Side-chain replacements in a minibinder against FlbE

The starting design was a helical minibinder of 90 residues, modelled with its first helix lying against a mostly helical surface of the protein FlbE from Alphaproteobacteria.

Target sequence: MPIKYNFDTSFGDNRQDKVQEELDDLRRQIGEAREAGRREGHAAGRAEALRELEQTLVQTLNKLIASCADLAQERQELERQLEADAANLAHAIARTLSPALMKNHPLAEIEALVADCLDGARREPRLVVRVHESLAEPLGQRLDALKINNHFAGQIILLDDPALGPLDCRVEWPDGGAERDQAALHKQIEAAVGRFMAKDDHQSTTDRKAPQAPSGAQIGQTE

Starting design: SDRRVMFLVMRHLVKYLAYSMLHEFEDEGNEKGIKAAYEMLQKLKEVESIEELIEAIEEFLRDAEEAGVSPDNEVIKHIRAVLEMLKAQV

Predicted starting complex, target first:
């Protein structure tokens, strides 16, 4: 019995030792596989997060660029409208201050107006200028000089328009030129010119209404 | 502002008066005057303040005098009137 136990223990110990070695090796392999999988998952998650961040940044930058372009275009259009309004105001001032000047130099007035439109519409491919028939030929002879001196690369198309008065001019460009109520604008300009001309000597314009209050009191008393 | 609006209006008015002078110089064959008028028209594209507009007008008036323009010229009188208005704003 003791000898049999020693041989049985020797064979049993070898078999148990090999099984244990295989189990330990498998446990080590499982641990290594888990660590490798964890590292691969972290790397993949980081790469995906960076890719998503890059895509978000690109999308955000594209939106900002588009918004800046929209703002620049809106500013450009506002500047064009302001320049056109200032030109019309200057024209009405000239008519109010010096009617004889307007009669003696009607073409100069139209040239100045066209020049202002060319400055505001430099990138337009085409301008249409409508004038009274009496001025169409003289203005036509000056169109090349107007283009050169105003750095306008597009076409100027000159048309006579029988609906226009002898001193009237209309300038149009693609995507809709501006139409104006000339009578209302002229009335507003006359009021503005009056205030401007009086600014140095009549800065207390609110004092002009003082006589009305005493007159109302007198009416209530005497009548 | 009122100062900005006045500048834009007065600059456009001066441009009209410069074209008026250009036509008178061309009718007379006054080559000095024609050159002065075109120089003024180019400067008007670059001026951005009342002070710069005043300087441009003063230079043109000197050049017009050197070109032989009478001080009684009606267009010159209007240019001087604009100059006085602008100086009152400075």
């Amino acid at each position: 019995m003791p000898i049999k136990y020693n041989f049985d223990t020797s064979f049993g110990d070898n078999r148990q030792d090999k099984v244990q070695e295989e189990l330990d090796d498998l446990r080590r392999q499982i641990g290594e596989a888990r660590e490798a999988g964890r590292r691969e998952g972290h790397a993949a998650g980081r790469a995906e997060a960076l890719r998503e961040l890059e895509q978000t940044l690109v999308q955000t930058l594209n939106k900002l660029i588009a918004s800046c372009a929209d703002l620049a275009q809106e500013r450009q259009e506002l500047e064009r409208q302001l320049e056109a309004d200032a030109a019309n105001l200057a024209h009405a001032i000239a008519r109010t201050l010096s009617p004889a000047l307007m009669k003696n130099h009607p073409l100069a007035e139209i040239e100045a107006l066209v020049a202002d439109c060319l400055d505001g519409a430099r990138r337009e491919p085409r301008l249409v200028v409508r004038v009274h028939e009496s001025l169409a030929e003289p203005l036509g002879q000056r169109l090349d000089a107007l283009k050169i001196n105003n750095h306008f690369a597009g076409q100027i198309i000159l048309l006579d328009d029988p609906a226009l008065g002898p001193l009237d001019c209309r300038v149009e460009w693609p995507d809709g030129g501006a139409e104006r109520d000339q009578a209302a604008l002229h009335k507003q300009i006359e009021a503005a010119v009056g205030r401007f001309m009086a600014k140095d000597d009549h800065q207390s314009t609110t004092d002009r209404k003082a006589p009305q209050a005493p007159s109302g009191a007198q009416i209530g008393q005497t009548e | 502002s009122d100062r900005r609006v006045m500048f834009l209006v007065m600059r456009h008015l001066v441009k009209y008066l410069a074209y008026s002078m250009l036509h008178e110089f061309e009718d007379e064959g006054n080559e000095k005057g024609i050159k002065a008028a075109y120089e003024m028209l180019q400067k008007l594209k670059e001026v951005e303040s009342i002070e710069e507009l005043i300087e441009a007008i003063e230079e043109f008036l000197r050049d017009a005098e050197e070109a032989g323009v009478s001080p009684d010229n009606e267009v010159i009188k209007h240019i001087r009137a604009v100059l006085e208005m602008l100086k009152a704003q400075v």

Along binder helix 1, Leu8, Val9 and Leu13 met a largely nonpolar strip of the target from Leu82 to Ala94. Binder His12, Lys15 and His23 made polar contacts with the target's acidic side chains, while binder Tyr16 and Tyr19 lay around target Ala108. Helix 2 reached target Asn149 and Asn150, and helix 4 touched target Ser98 and Leu101. All structures and binding outcomes here were computed, not measured. Each trial was made on the current lead, the best design up to that point.

Trial 1. L8F with Y38F was predicted to weaken binding relative to the starting design. Binder Leu8 had rested on target Leu82, and binder Tyr38 on target Asn149. The variant could not be placed reliably, so its contacts could not show whether the added bulk or the missing hydroxyl mattered.

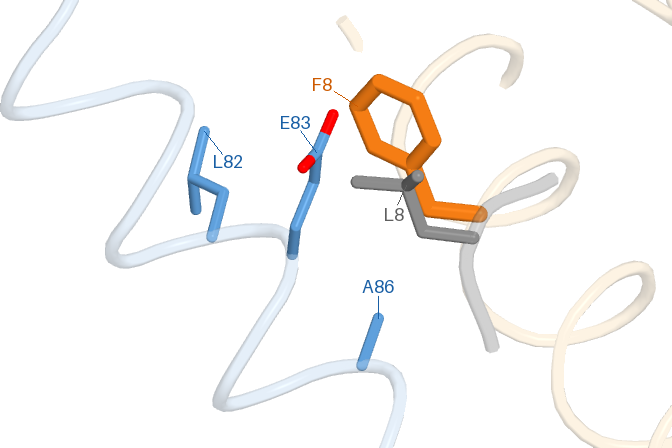
L8F beside target Leu82, Glu83 and Ala86, with the old side chain in gray, the new one in orange and target residues in blue. Throughout, dashed lines are the polar contacts of just the one model drawn; the text goes by what most predictions agree on, which may be fewer bonds.

Trial 2. H23N left predicted binding about the same and was not kept. Binder His23 had touched target Leu107, Ala108 and Arg142, with hydrogen bonds to Glu111 and Arg142. The smaller asparagine retained only the bond to Arg142, though a new salt bridge from binder Arg4 to target Glu79 may have compensated.

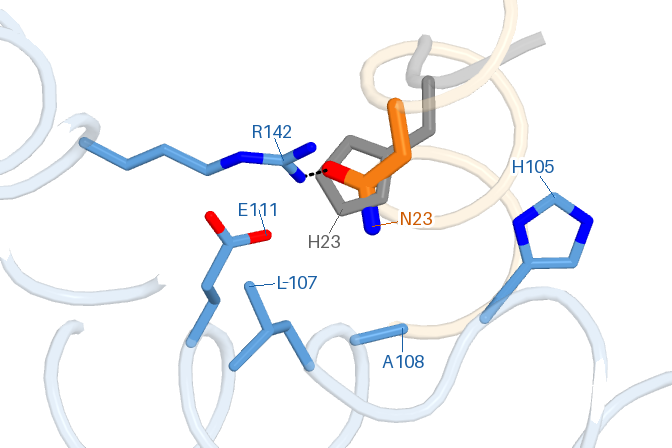
H23N with target Leu107, Ala108, Glu111 and Arg142.

Trial 3. Y16I with Q89A gave a better predicted binder, which became the current lead. Binder Ile16 kept the tyrosine's contacts with target Ala94, Ala108 and Glu109, and traded Leu101 and Met102 for His91. Binder His12 gained a hydrogen bond to target His91, while binder His23 lost one to target Arg142. Position 89 had no lasting target contact, which suggested a better fit at 16, although neither replacement was tested alone.

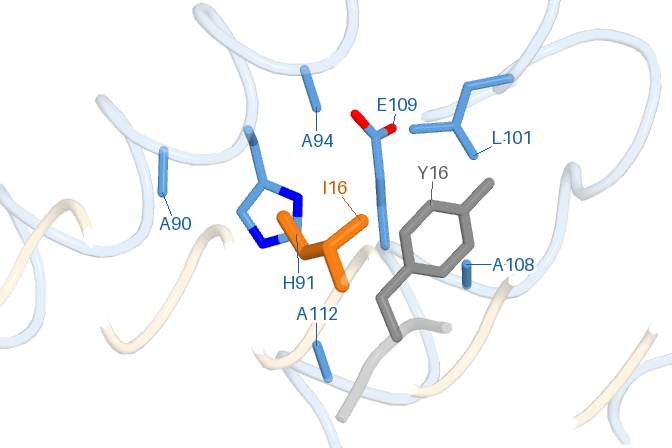
Y16I among target His91, Ala94, Leu101, Ala108 and Glu109.

Trial 4. I16W with E84V ranked worse than the current lead. Binder Trp16 reached target Leu101 and Met102, as tyrosine had, and the hydrogen bond from binder His12 to target His91 disappeared. Position 84 stayed clear of the target. A large ring at 16 may have disfavored the arrangement around His91, but E84V could also have contributed.

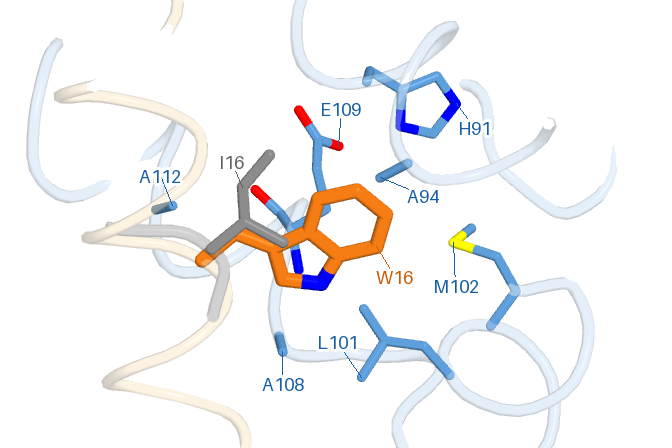
I16W among target His91, Ala94, Leu101 and Met102.

Trial 5. E24Y with E26F was computed to be strongly unfavorable. Binder Glu24 had hydrogen-bonded to target His105, and binder Glu26 had formed a salt bridge with target Arg142. No dependable model of the new complex emerged. Losing those polar pairings was a plausible cause, with each replacement's share unknown.

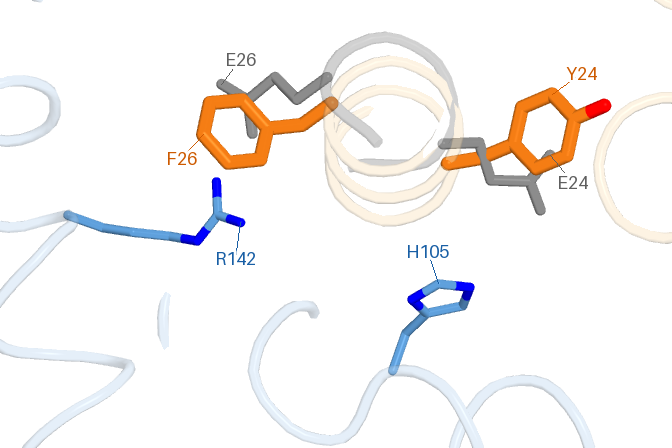
E24Y and E26F with target His105 and Arg142.

Trial 6. Q42N ranked about level with the current lead, which stayed in place. Binder Gln42 had hydrogen-bonded to the backbone of target Asn149, whereas asparagine, one methylene shorter, only grazed that residue. The bond apparently added little.

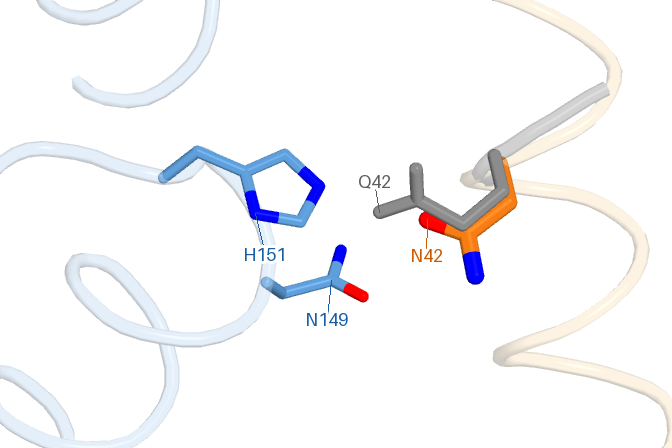
Q42N near target Asn149 and His151.

Trial 7. I16R with H23S made a far poorer predicted binder. Binder Ile16 had sat among target His91, Ala94, Ala108 and Glu109, and binder His23 had hydrogen-bonded to target Glu111. The variant's placement was uncertain. Putting a charge into a partly nonpolar site could have been costly, as could shortening residue 23.

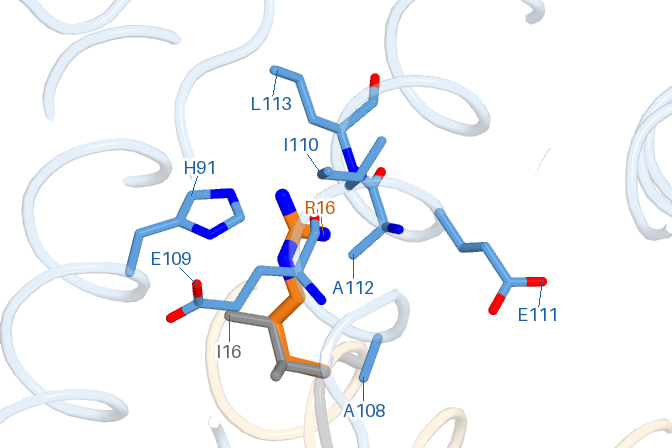
I16R laid onto the earlier design's pose, with target His91, Ala108, Glu109 and Ala112.

Trial 8. Y38E was predicted to weaken binding. Binder Tyr38 had lain against target Asn149, which the glutamate hardly reached. A flexible, charged side chain was probably a poor substitute for the broad surface of the ring.

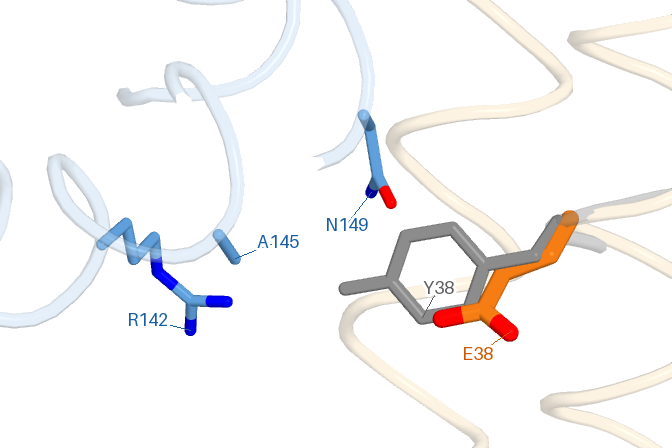
Y38E near target Arg142, Ala145 and Asn149.

Trial 9. Y19H was computed to be unfavorable. Binder His19 still touched target Ala108, Glu111 and Ala112, and even added a hydrogen bond to Glu111, but it lost the tyrosine's contact with Leu146. Binder Lys15 also came off target Ala112. The larger ring's packing seemed to be worth more than an extra polar bond.

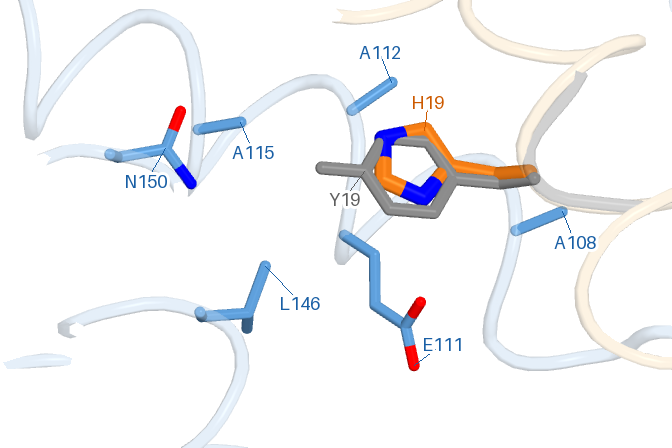
Y19H with target Ala108, Glu111, Ala112 and Leu146.

Trial 10. L8I ranked worse. Binder Leu8 had touched target Leu82 and Glu83, whereas isoleucine met Glu83 and Ala86. The binder shifted, and its Val9 lost contact with target Leu89. Isoleucine branches closer to the backbone, so shape may have mattered here as well as nonpolar character.

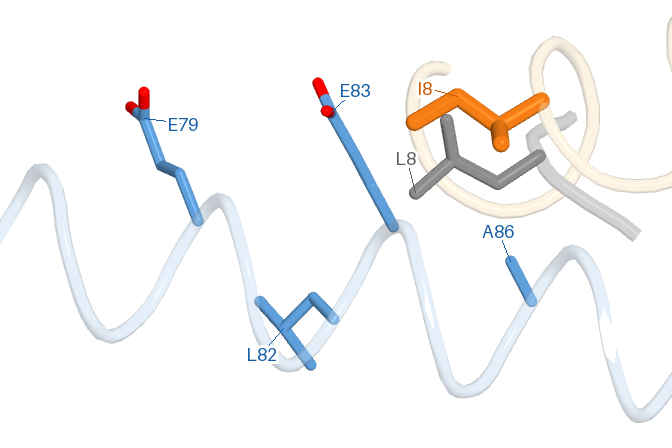
L8I beside target Glu79, Leu82, Glu83 and Ala86.

Trial 11. Y38R with M85I was predicted to weaken binding greatly. In the current lead, binder Tyr38 touched target Asn149 and binder Met85 touched target Met197. With no trustworthy placement for the variant, the decline could not be traced to either site.

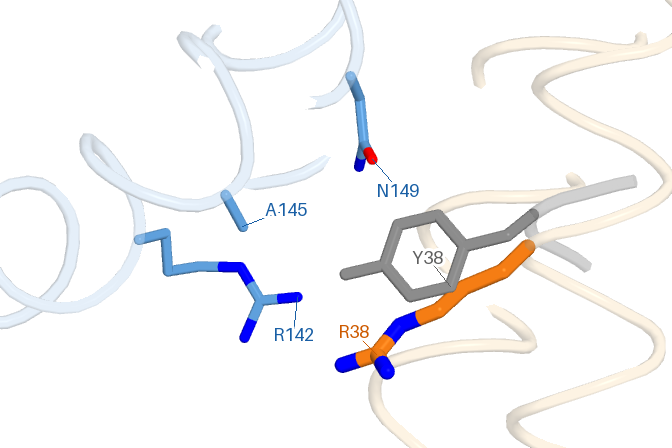
Y38R near target Arg142, Ala145 and Asn149.

Trial 12. Y38Q yielded a poorer predicted binder. Binder Gln38 lost the tyrosine's contact with target Asn149 and found no consistent partner. Since neutral glutamine fell short as glutamate had, loss of the tyrosine's packing was a likelier explanation than charge alone.

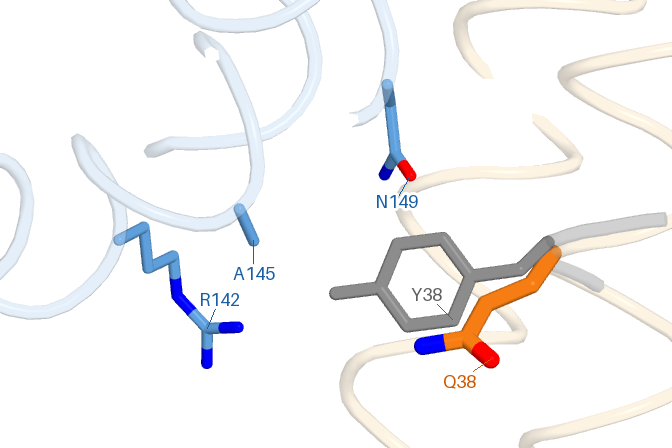
Y38Q near target Arg142, Ala145 and Asn149.

Trial 13. D2P with S20A was predicted to strengthen binding, and both replacements were carried forward. Binder Ala20 lay against target His105 as serine had, and position 2 remained off the interface. Binder Arg4 gained a salt bridge to target Glu83, while binder His12 and Ile16 gained packing against target His91 and Met102, respectively. Alanine favors helices and proline can suit a helix's start, so either might have helped seat helix 1.

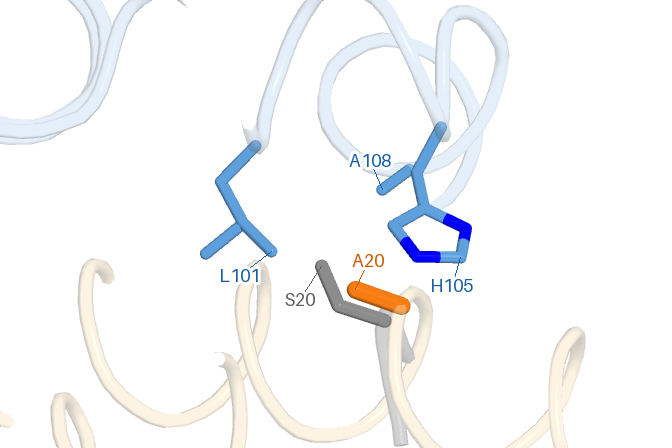
S20A with target Leu101, His105 and Ala108.

Trial 14. K15F ranked worse than the current lead. Binder Phe15 touched target Ala112 and Ala115 but could not replace the lysine's salt bridge to Asp116. Binder His12 also lost its hydrogen bond to that aspartate, and binder Tyr19 parted from target Leu146. Depriving the acid of these polar partners probably outweighed the added nonpolar contact.

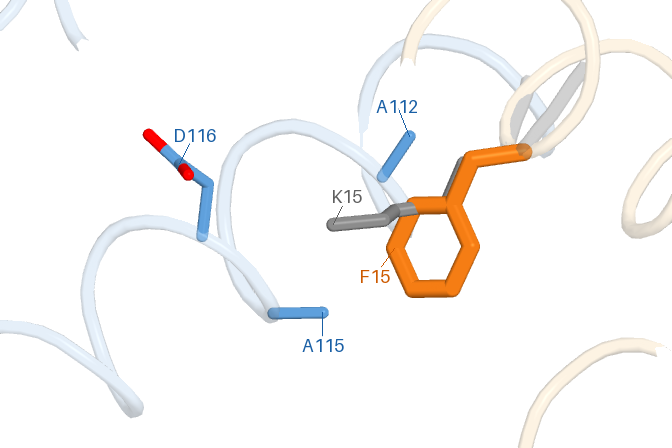
K15F beside target Ala112, Ala115 and Asp116.

Trial 15. I16Y with H78Y was computed to be highly unfavorable. The restored binder Tyr16 exchanged target His91 for Leu101. Binder Tyr78 lay on target Leu97 and Leu101, without the histidine's hydrogen bond to Ser98. The binder moved, breaking its Arg4 salt bridges to target Glu79 and Glu83 and its Leu8 contact with target Leu82. Two large rings beside target Leu101 may together have displaced helix 1.

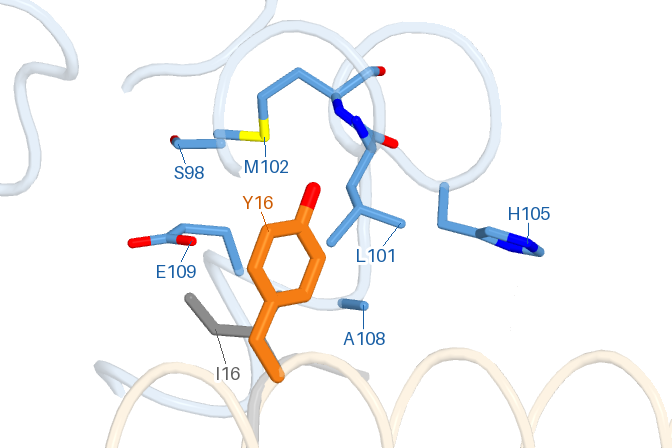
I16Y with the old binder laid onto the new pose, showing target Leu101, Met102, Ala108 and Glu109.

Trial 16. F25V produced a better predicted binder and was taken into the current lead. Neither phenylalanine nor valine at binder position 25 made lasting contact with the target, so the contacts did not explain the gain. An effect on the binder's own packing was one possibility.

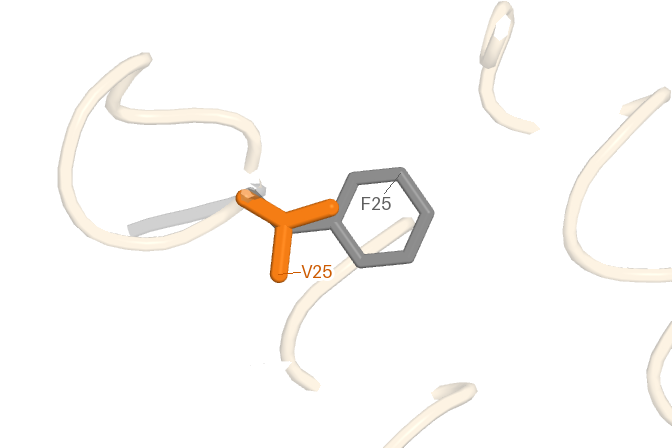
F25V on the binder, with no target residue close enough to be drawn.

Trial 17. H78M was computed to be roughly neutral and was not adopted. Binder Met78 kept the packing against target Ser98 and Leu101 but lost the hydrogen bond to Ser98, while binder Ile16 gained contact with target Ala90. The bond appeared dispensable when the packing was preserved.

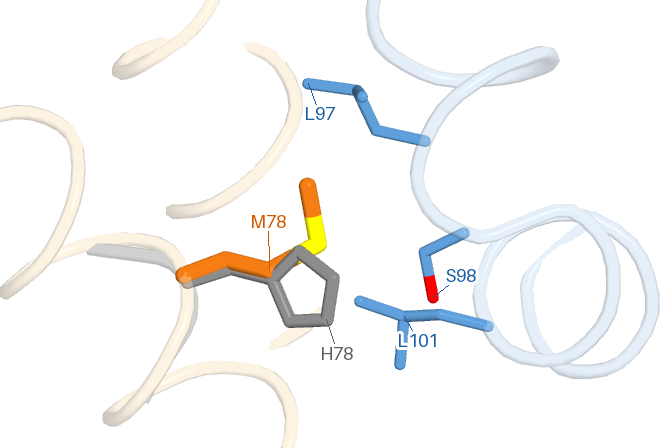
H78M with the old binder laid onto the new pose, showing target Leu97, Ser98 and Leu101.

The best design overall came from trial 16 and carried D2P, Y16I, S20A, F25V and Q89A. It ranked far better than the starting design, and its interface was predicted with confidence.

Final design: SPRRVMFLVMRHLVKILAYAMLHEVEDEGNEKGIKAAYEMLQKLKEVESIEELIEAIEEFLRDAEEAGVSPDNEVIKHIRAVLEMLKAAV

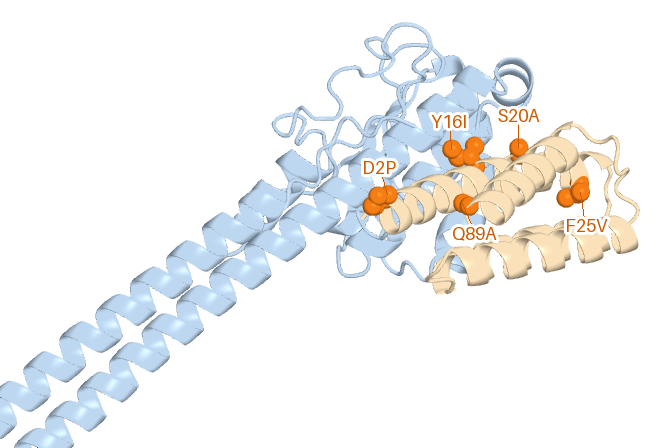
The whole final complex, with the target in pale blue, the binder in pale orange and side chains that differ from the start as orange spheres.

Against FlbE, the predictions favored an interface carried by binder helix 1. Its nonpolar face used Leu8, Val9 and Leu13 along the target's Leu82 to Ala94 strip, and Tyr19 to reach target Leu146. The better designs also had compact Ile16 and small Ala20, though each arrived with a second replacement. Around that face, binder Arg4 paired with target Glu79 and Glu83, binder His12 and Lys15 with target Asp116, and binder Glu24 and Glu26 with target His105 and Arg142, respectively. Elsewhere on the binder, tyrosine was preferred at 38 and valine at the noncontacting position 25, while 23 and 42 tolerated asparagine and 78 tolerated methionine.

The predictions disfavored isoleucine at binder position 8, histidine at 19, glutamate or glutamine at 38, and phenylalanine in place of the positive charge at 15. On the less certain evidence of paired replacements, they also argued against large rings or arginine at 16 and aromatic residues in place of the acids at 24 and 26.